The target was a DUF6984 domain-containing protein from Burkholderiales, and the sequence used may be only one domain of it. No binder described here was ever made or tested in a laboratory; structures and binding effects alike are computer predictions.

Target sequence: MRVRSLKDNERALLTALIAGRPRAEELLGSLANVRVEEMNDGGMGGLRFCTSDARPRRLGVQLVEKEFIDSDGVPIMVAVNLDEYGELYELDIWKVDFSSLKRFPSA

The binder was a 79-residue minibinder, built from helices.

Starting binder sequence: EDRRQELLERLFPVLKPKRPFIRRLKQRPEFQEFRQEMLDAHEEAIAGDLDEADVAEAVAAHAAEVDAREAELDELERQ

The site lay mostly on the target's strands, with loops at its edge. Target Val74, Pro75, Met77 and Trp94 offered nonpolar surface. Around them sat charged groups: Glu65, Glu67, Glu90 and Asp92, with Arg48 as a positive exception. The loops added Asp41, Asp97, Phe98 and Ser99. In the starting model, binder helix 1 covered the strands and helix 2 leaned on the loops, above all on Phe98. Each round below tested its replacements on the running best, which at first was the starting design.

### Round 1: Leu11→Trp and Arg19→Ser

Both positions were in helix 1. Leu11 only grazed target Val96. Arg19 did much more: it formed salt bridges with Glu65 and Asp92, hydrogen-bonded to Gln62, and lay against Met77 and Trp94.

In terms of binding, the pair was predicted to be a step backward from the running best, so the starting design stayed. Trp11 found no steady target contact, and Ser19 kept only Trp94. The likely reason was the loss of Arg19's charge beside two acidic residues, though the pair was not separated here.

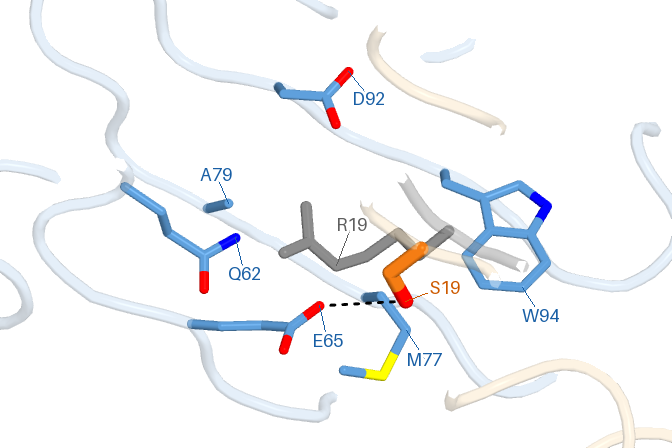
Arg19→Ser in close-up, with target Gln62, Glu65, Met77, Ala79, Asp92 and Trp94. The close-ups each come from a single predicted structure, whose polar contacts are dashed; only those that persist from model to model count as bonds in the text.

### Round 2: Leu11→Thr and Phe31→Leu

Leu11 was replaced again, this time along with Phe31 at the start of helix 2. Phe31 rested on target Asp41 and Phe98.

Within the binder, this double change was predicted to decrease affinity for the target by a large margin, and it was dropped. Thr11 had no steady contact, while Leu31 kept Asp41 but lost Phe98. Losing an aromatic contact probably hurt, but the share owed to each replacement was unknown.

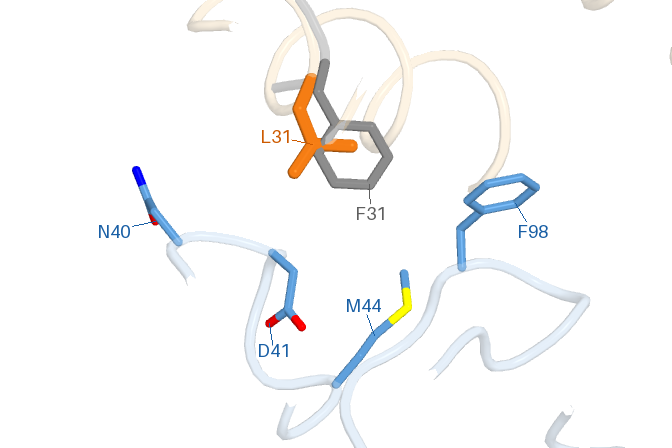
Phe31→Leu in close-up, with target Asn40, Asp41, Met44 and Phe98.

### Round 3: Leu39→Ile

Leu39, in helix 2, packed against target Phe98 and Ser99. The replacement kept the side chain nonpolar and the same size, changing only its branching.

The predicted effect of Leu39→Ile on binding was favorable, and the replacement was carried forward into a new running best. Ile39 still met Phe98 but no longer Ser99, and Phe31 and Arg35 also lost their packing on Phe98. The contacts therefore did not explain the gain.

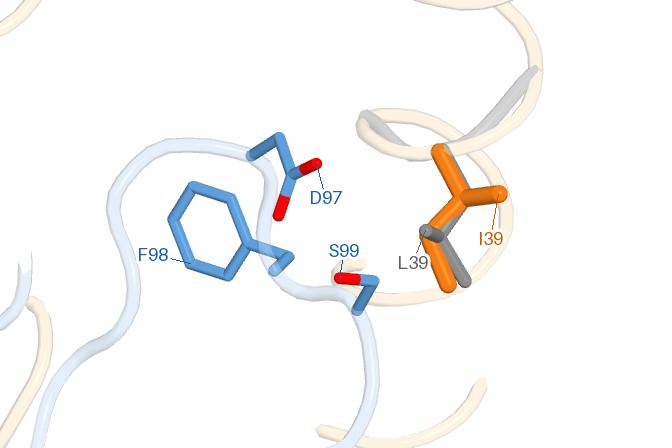
Leu39→Ile in close-up, with target Asp97, Phe98 and Ser99.

### Round 4: Arg19→Ser

This replacement now stood alone, on the design carrying Ile39. Arg19 bridged Glu65 and Asp92 and packed on Met77 and Trp94.

What Arg19→Ser did, basically, was reduce predicted binding, and Arg19 was kept. Ser19 made only slight contact with Met77 and Trp94, and both salt bridges were gone. A short, uncharged side chain probably could not replace Arg19's charge and reach.

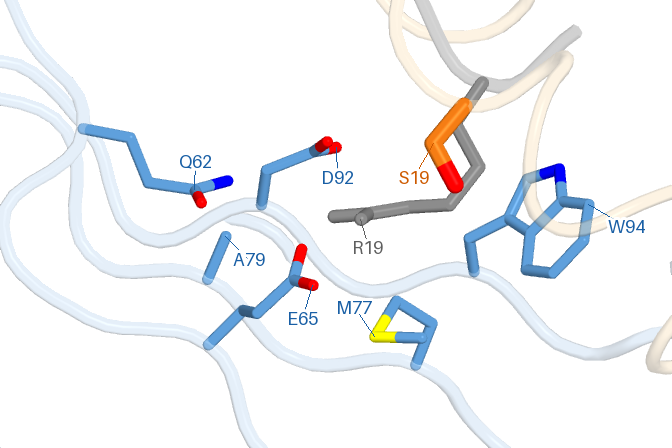
Arg19→Ser in close-up, with target Gln62, Glu65, Met77, Ala79, Asp92 and Trp94.

### Round 5: Phe12→Leu

Phe12, in helix 1, touched five target residues: Glu67, Pro75, Met77, Trp94 and Val96.

Phe12→Leu yielded a binder predicted to grip the target about as firmly as the running best, which stayed unchanged. Leu12 held on to Met77, Trp94 and Val96, and Lys16 gained a salt bridge with Glu65. Leucine was probably nonpolar and large enough to serve here without the ring.

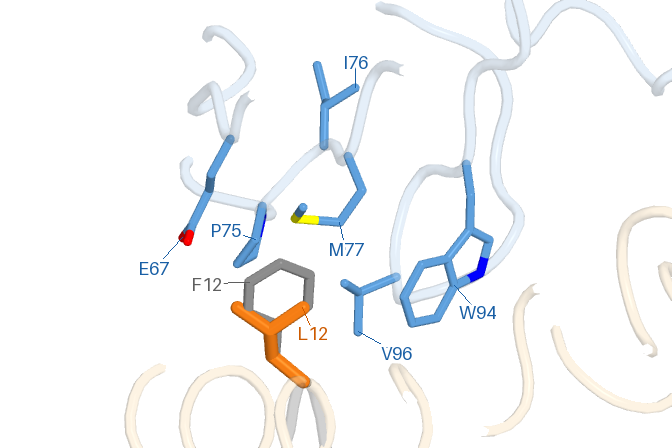
Phe12→Leu in close-up, with target Glu67, Pro75, Ile76, Met77, Trp94 and Val96.

### Round 6: Leu15→Asn and Phe31→Tyr

Leu15, in helix 1, packed on target Trp94. Phe31 packed on Asp41 in the running best.

The double variant probably bound much less strongly, according to the prediction, and was set aside. Yet new hydrogen bonds had appeared, from Asn15 to the backbone of Val96 and from Tyr31 to the backbone of Asp41. Placing a polar group against Trp94 was the likelier fault, but this round could not separate it from the tyrosine.

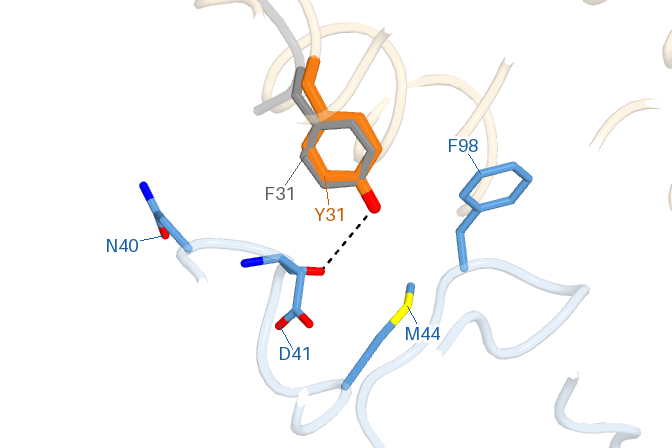
Phe31→Tyr in close-up, with target Asn40, Asp41, Met44 and Phe98.

### Round 7: Phe12→Leu and His42→Thr

Phe12→Leu returned, joined by a replacement in helix 2. Phe12 had its five contacts as before, and His42 packed on target Asp97.

In terms of binding, the pair was predicted to be neither a clear gain nor a loss relative to the running best, which was retained. Leu12 kept Pro75, Met77, Trp94 and Val96, whereas Thr42 hardly reached Asp97. The histidine contact was probably worth little, since its near disappearance came at no evident cost.

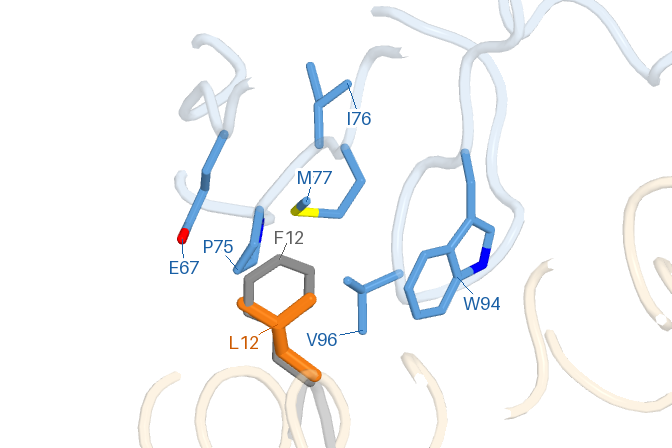
Phe12→Leu in close-up, with target Glu67, Pro75, Ile76, Met77, Trp94 and Val96.

### Round 8: Phe31→Leu

Here the Phe31 replacement was tested by itself. Phe31 packed on target Asp41.

Within the binder, the Phe31→Leu change was predicted to decrease affinity for the target greatly, and Phe31 stayed. Leu31 still packed on Asp41, but nearby hydrogen bonds were lost: Gln27 to Arg48, Gln32 to the backbone of Asn40, and Arg35 to Ser100. Leucine is smaller and lacks the ring, which may have left this end of helix 2 less well held.

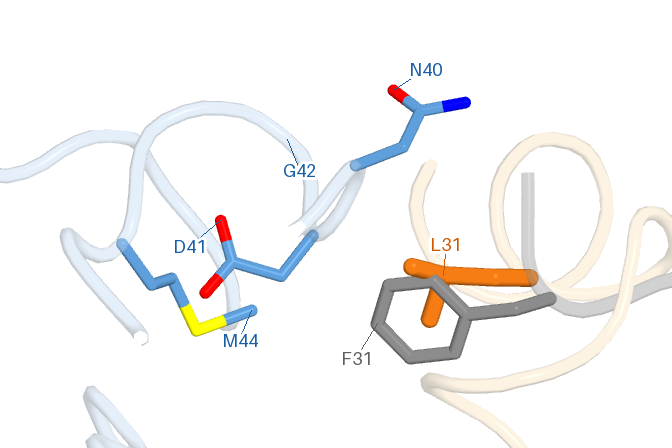
Phe31→Leu in close-up, with target Asn40, Asp41, Gly42 and Met44.

### Round 9: Phe12→Asn

Phe12 was tested once more, now against a polar side chain. It still covered Glu67, Pro75, Met77, Trp94 and Val96.

The predicted effect of Phe12→Asn on binding was detrimental, and the running best stood. Asn12 kept only Pro75. Leucine had been tolerated at this position, so the likely problem was the loss of nonpolar surface rather than of the ring.

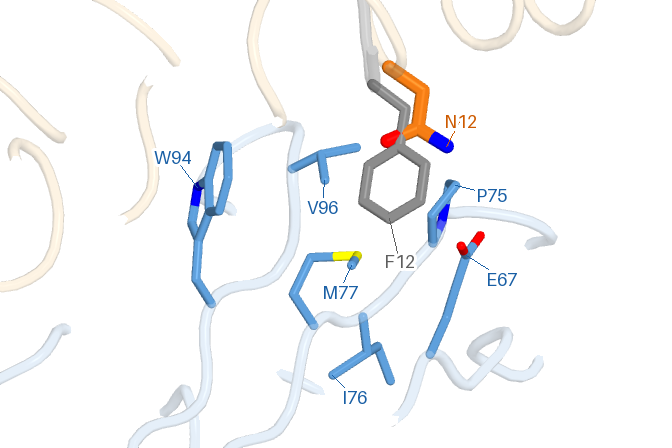
Phe12→Asn in close-up, with target Glu67, Pro75, Ile76, Met77, Trp94 and Val96.

### Round 10: Leu15→Gln

Leu15, which packed on target Trp94, was replaced alone by a longer, polar residue.

What Leu15→Gln did, basically, was reduce predicted binding severely, and it was not kept. Gln15 still touched Trp94, but Phe12 lost its own contact there. A polar side chain was probably a poor partner for this largely nonpolar patch, even with the contact preserved.

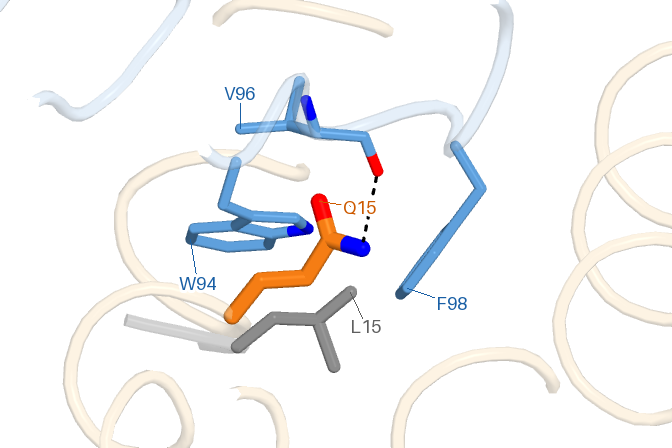
Leu15→Gln in close-up, with target Trp94, Val96 and Phe98.

### Round 11: Leu11→Ser and Phe31→Ile

Leu11 had its marginal contact with target Val96, and Phe31 packed on Asp41.

The pair yielded a binder that, compared to the running best, was predicted to grip the target far less firmly, and it was rejected. Neither Ser11 nor Ile31 had a steady target contact. Phe31→Leu alone had already been costly, so the loss of the ring at position 31 probably mattered more, though Ser11 was not tested separately.

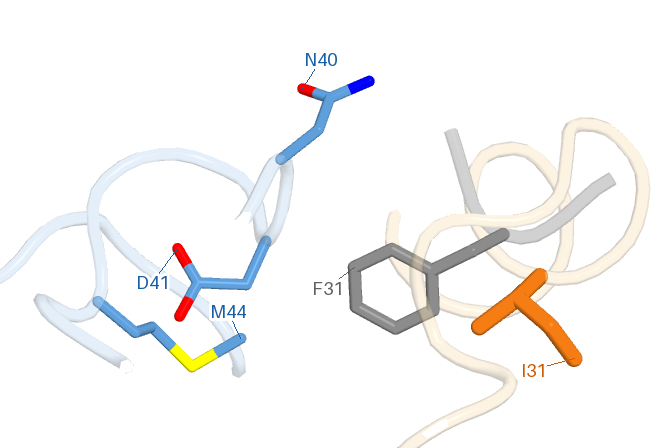
Phe31→Ile in close-up, with target Asn40, Asp41 and Met44.

### Round 12: Lys26→Phe

Lys26, near the end of helix 1, formed a salt bridge with target Asp92, hydrogen-bonded to the backbone of Ile93 and packed on Asp41.

The Lys26→Phe variant probably bound much less strongly, by prediction, and Lys26 remained. Phe26 packed on Asp41 and Met44, but the salt bridge and hydrogen bond were gone. Nonpolar contact was evidently no substitute in the model for a positive charge among acidic residues.

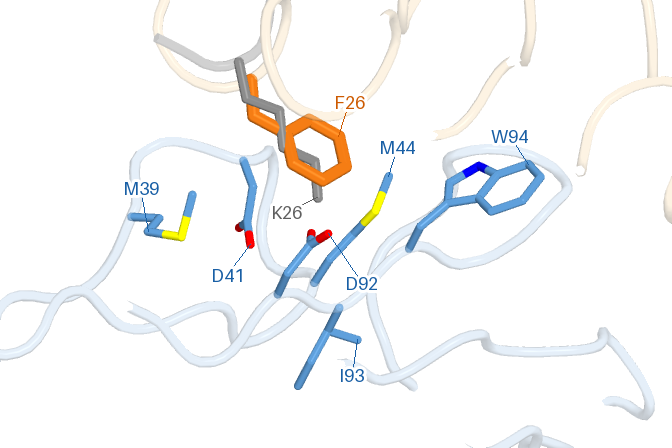
Lys26→Phe in close-up, with target Met39, Asp41, Met44, Asp92, Ile93 and Trp94.

### Round 13: Leu11→Phe and Arg19→Lys

Leu11 still grazed target Val96. Arg19 bridged Glu65 and Asp92 and packed on Met77 and Trp94.

In terms of binding, the pair was predicted to be a step backward from the running best, and neither replacement was adopted. Phe11 made no steady contact. Lys19 kept both salt bridges and the packing, so the listed contacts did not explain the loss, nor could it be assigned to one replacement.

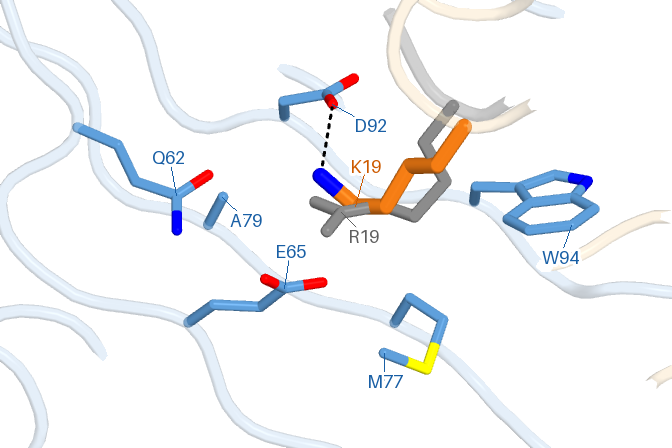
Arg19→Lys in close-up, with target Gln62, Glu65, Met77, Ala79, Asp92 and Trp94.

### Round 14: Lys16→Met and Arg35→Glu

Lys16, in helix 1, formed a salt bridge with target Glu67 and packed on Met77. Arg35, in helix 2, hydrogen-bonded to Ser100 and to the backbone of Gly42 and Phe98.

Within the binder, this double change was predicted to decrease affinity for the target by a wide margin, and both original residues stayed. Met16 packed on Met77 and Trp94 without the salt bridge, while Glu35 had only weak contacts. Reversing the charge at 35, close to Asp41, was probably unfavorable, but the two effects were not separated.

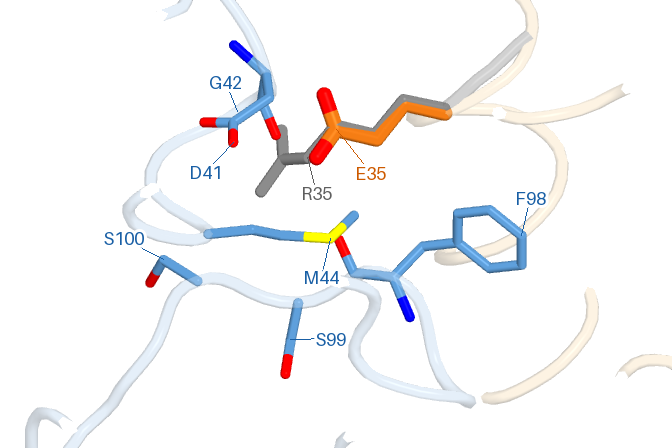
Arg35→Glu in close-up, with target Asp41, Gly42, Met44, Phe98, Ser99 and Ser100.

### Round 15: Leu8→His

Leu8, near the start of helix 1, packed on target Val74.

The predicted effect of Leu8→His on binding was close to neutral, and the running best was left as it was. His8 packed on Val74, Pro75 and Val96. The wider contact perhaps offset the exchange of a nonpolar side chain for a more polar one.

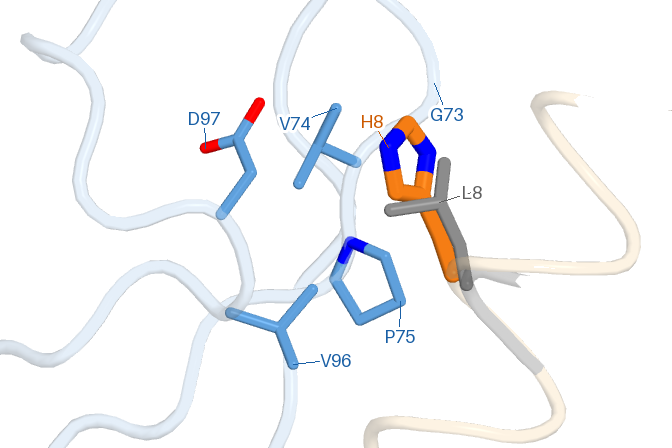
Leu8→His in close-up, with target Gly73, Val74, Pro75, Val96 and Asp97.

### Round 16: Leu15→Phe and Arg23→Asn

Leu15 packed on target Trp94. Arg23, also in helix 1, formed a salt bridge with Glu90 and packed on Leu59, despite having the like charge of Arg48 nearby.

What the pair did, basically, was reduce predicted binding by a large amount, and it was discarded. Phe15 reached both Trp94 and Phe98, while Asn23 had one hydrogen bond, to Asp92. The lost salt bridge was a plausible cause, but the larger side chain at 15 could also have contributed.

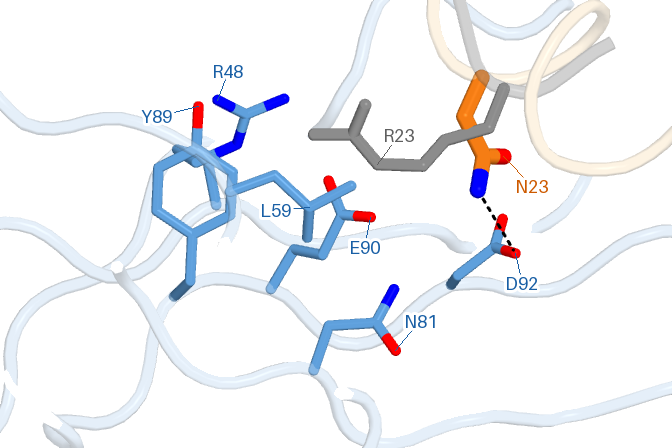
Arg23→Asn in close-up, with target Arg48, Leu59, Asn81, Tyr89, Glu90 and Asp92.

### Round 17: Gln27→Glu and His42→Thr

Gln27, at the end of helix 1, hydrogen-bonded to target Arg48. His42 packed on Asp97.

The pair yielded a binder that, compared to the running best, was predicted to grip the target more firmly. Both replacements were carried forward, joining Ile39. Glu27 formed a salt bridge with Arg48, though it also sat near the like charge of Glu90; Thr42 had no steady contact. The new salt bridge was the likelier source of the gain, but Gln27→Glu was never tested alone.

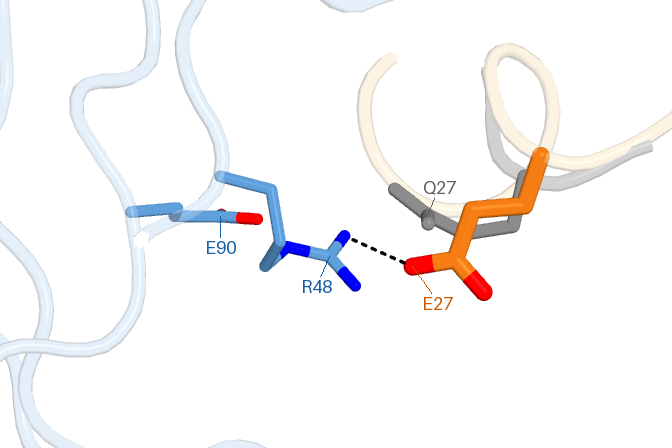
Gln27→Glu in close-up, with target Arg48 and Glu90.

### Round 18: Met38→Val

Met38, in helix 2, packed on target Phe98.

The Met38→Val variant probably bound much less strongly, by prediction, and Met38 was retained. Val38 still packed on Phe98, so the contacts alone did not account for so large a drop. Valine's smaller side chain may have covered less of the ring.

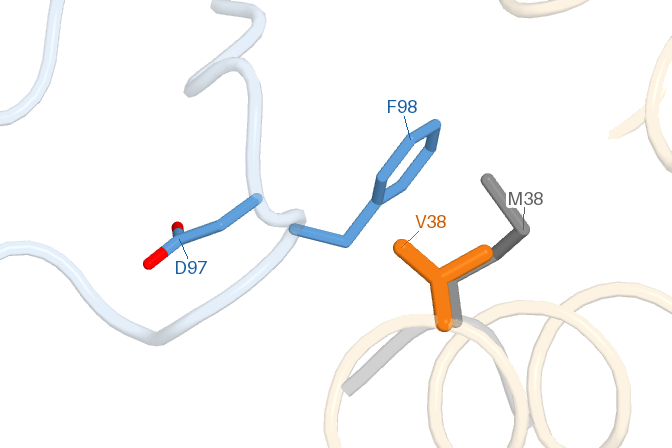
Met38→Val in close-up, with target Asp97 and Phe98.

### Round 19: Ala68→Glu

Ala68, in helix 3, had no steady contact with the target.

In terms of binding, Ala68→Glu was predicted to be neither a clear gain nor a loss relative to the running best, which was left unchanged. Glu68 had no steady contact either, which fits a position away from the interface.

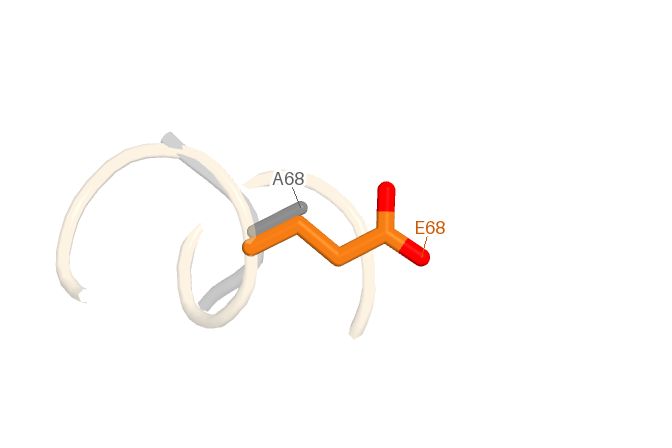
Ala68→Glu in close-up, with no target residue near enough to be drawn.

### The final design

The overall best was the design from round 17, carrying Leu39→Ile, Gln27→Glu and His42→Thr. It was predicted to bind far better than the starting design.

Final binder sequence: EDRRQELLERLFPVLKPKRPFIRRLKERPEFQEFRQEMIDATEEAIAGDLDEADVAEAVAAHAAEVDAREAELDELERQ

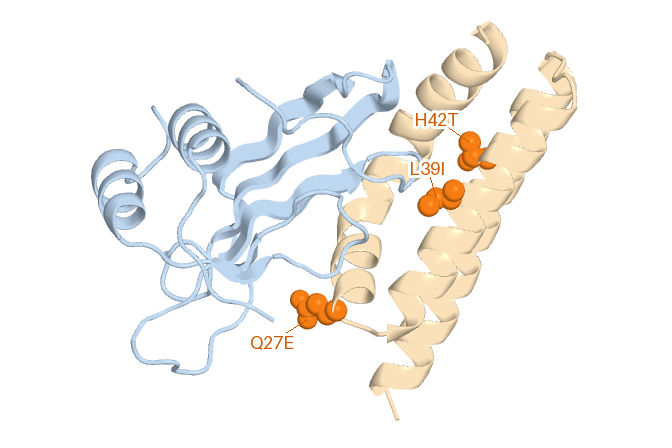
The whole final complex, with the target in pale blue, the binder in pale orange, and the side chains that differ from the start as orange spheres.

### What this target wants from a binder

The predictions favored a nonpolar center with charges matched around it. At position 12, facing target Met77, Trp94 and Val96, phenylalanine and leucine served about equally, while asparagine did not. Position 15, against Trp94, favored leucine: glutamine alone was very costly, and asparagine and phenylalanine appeared only in losing pairs.

Around that center, the acidic target residues called for positive side chains. Arg19 faced Glu65, and Lys26 faced Asp92; replacing either with an uncharged residue was costly. Lysine at 19 remained unresolved. Lys16 and Arg23 probably belonged to the same pattern, facing Glu67 and Glu90, but each was replaced only in a pair. Near target Arg48 the preference seemed to reverse, with glutamate at 27 the likely, though unisolated, improvement.

On helix 2, Phe31 was best left alone: leucine was much worse, and tyrosine and isoleucine were never tested singly. Met38 was preferred over valine and Ile39 over leucine, both against target Phe98, for reasons the contacts did not show. Arg35 was probably best kept positive. Positions 8 and 42 appeared more tolerant, and 68 lay outside the interface. The replacements to avoid were polar ones in the nonpolar center and any that stripped positive charge from the acidic rim.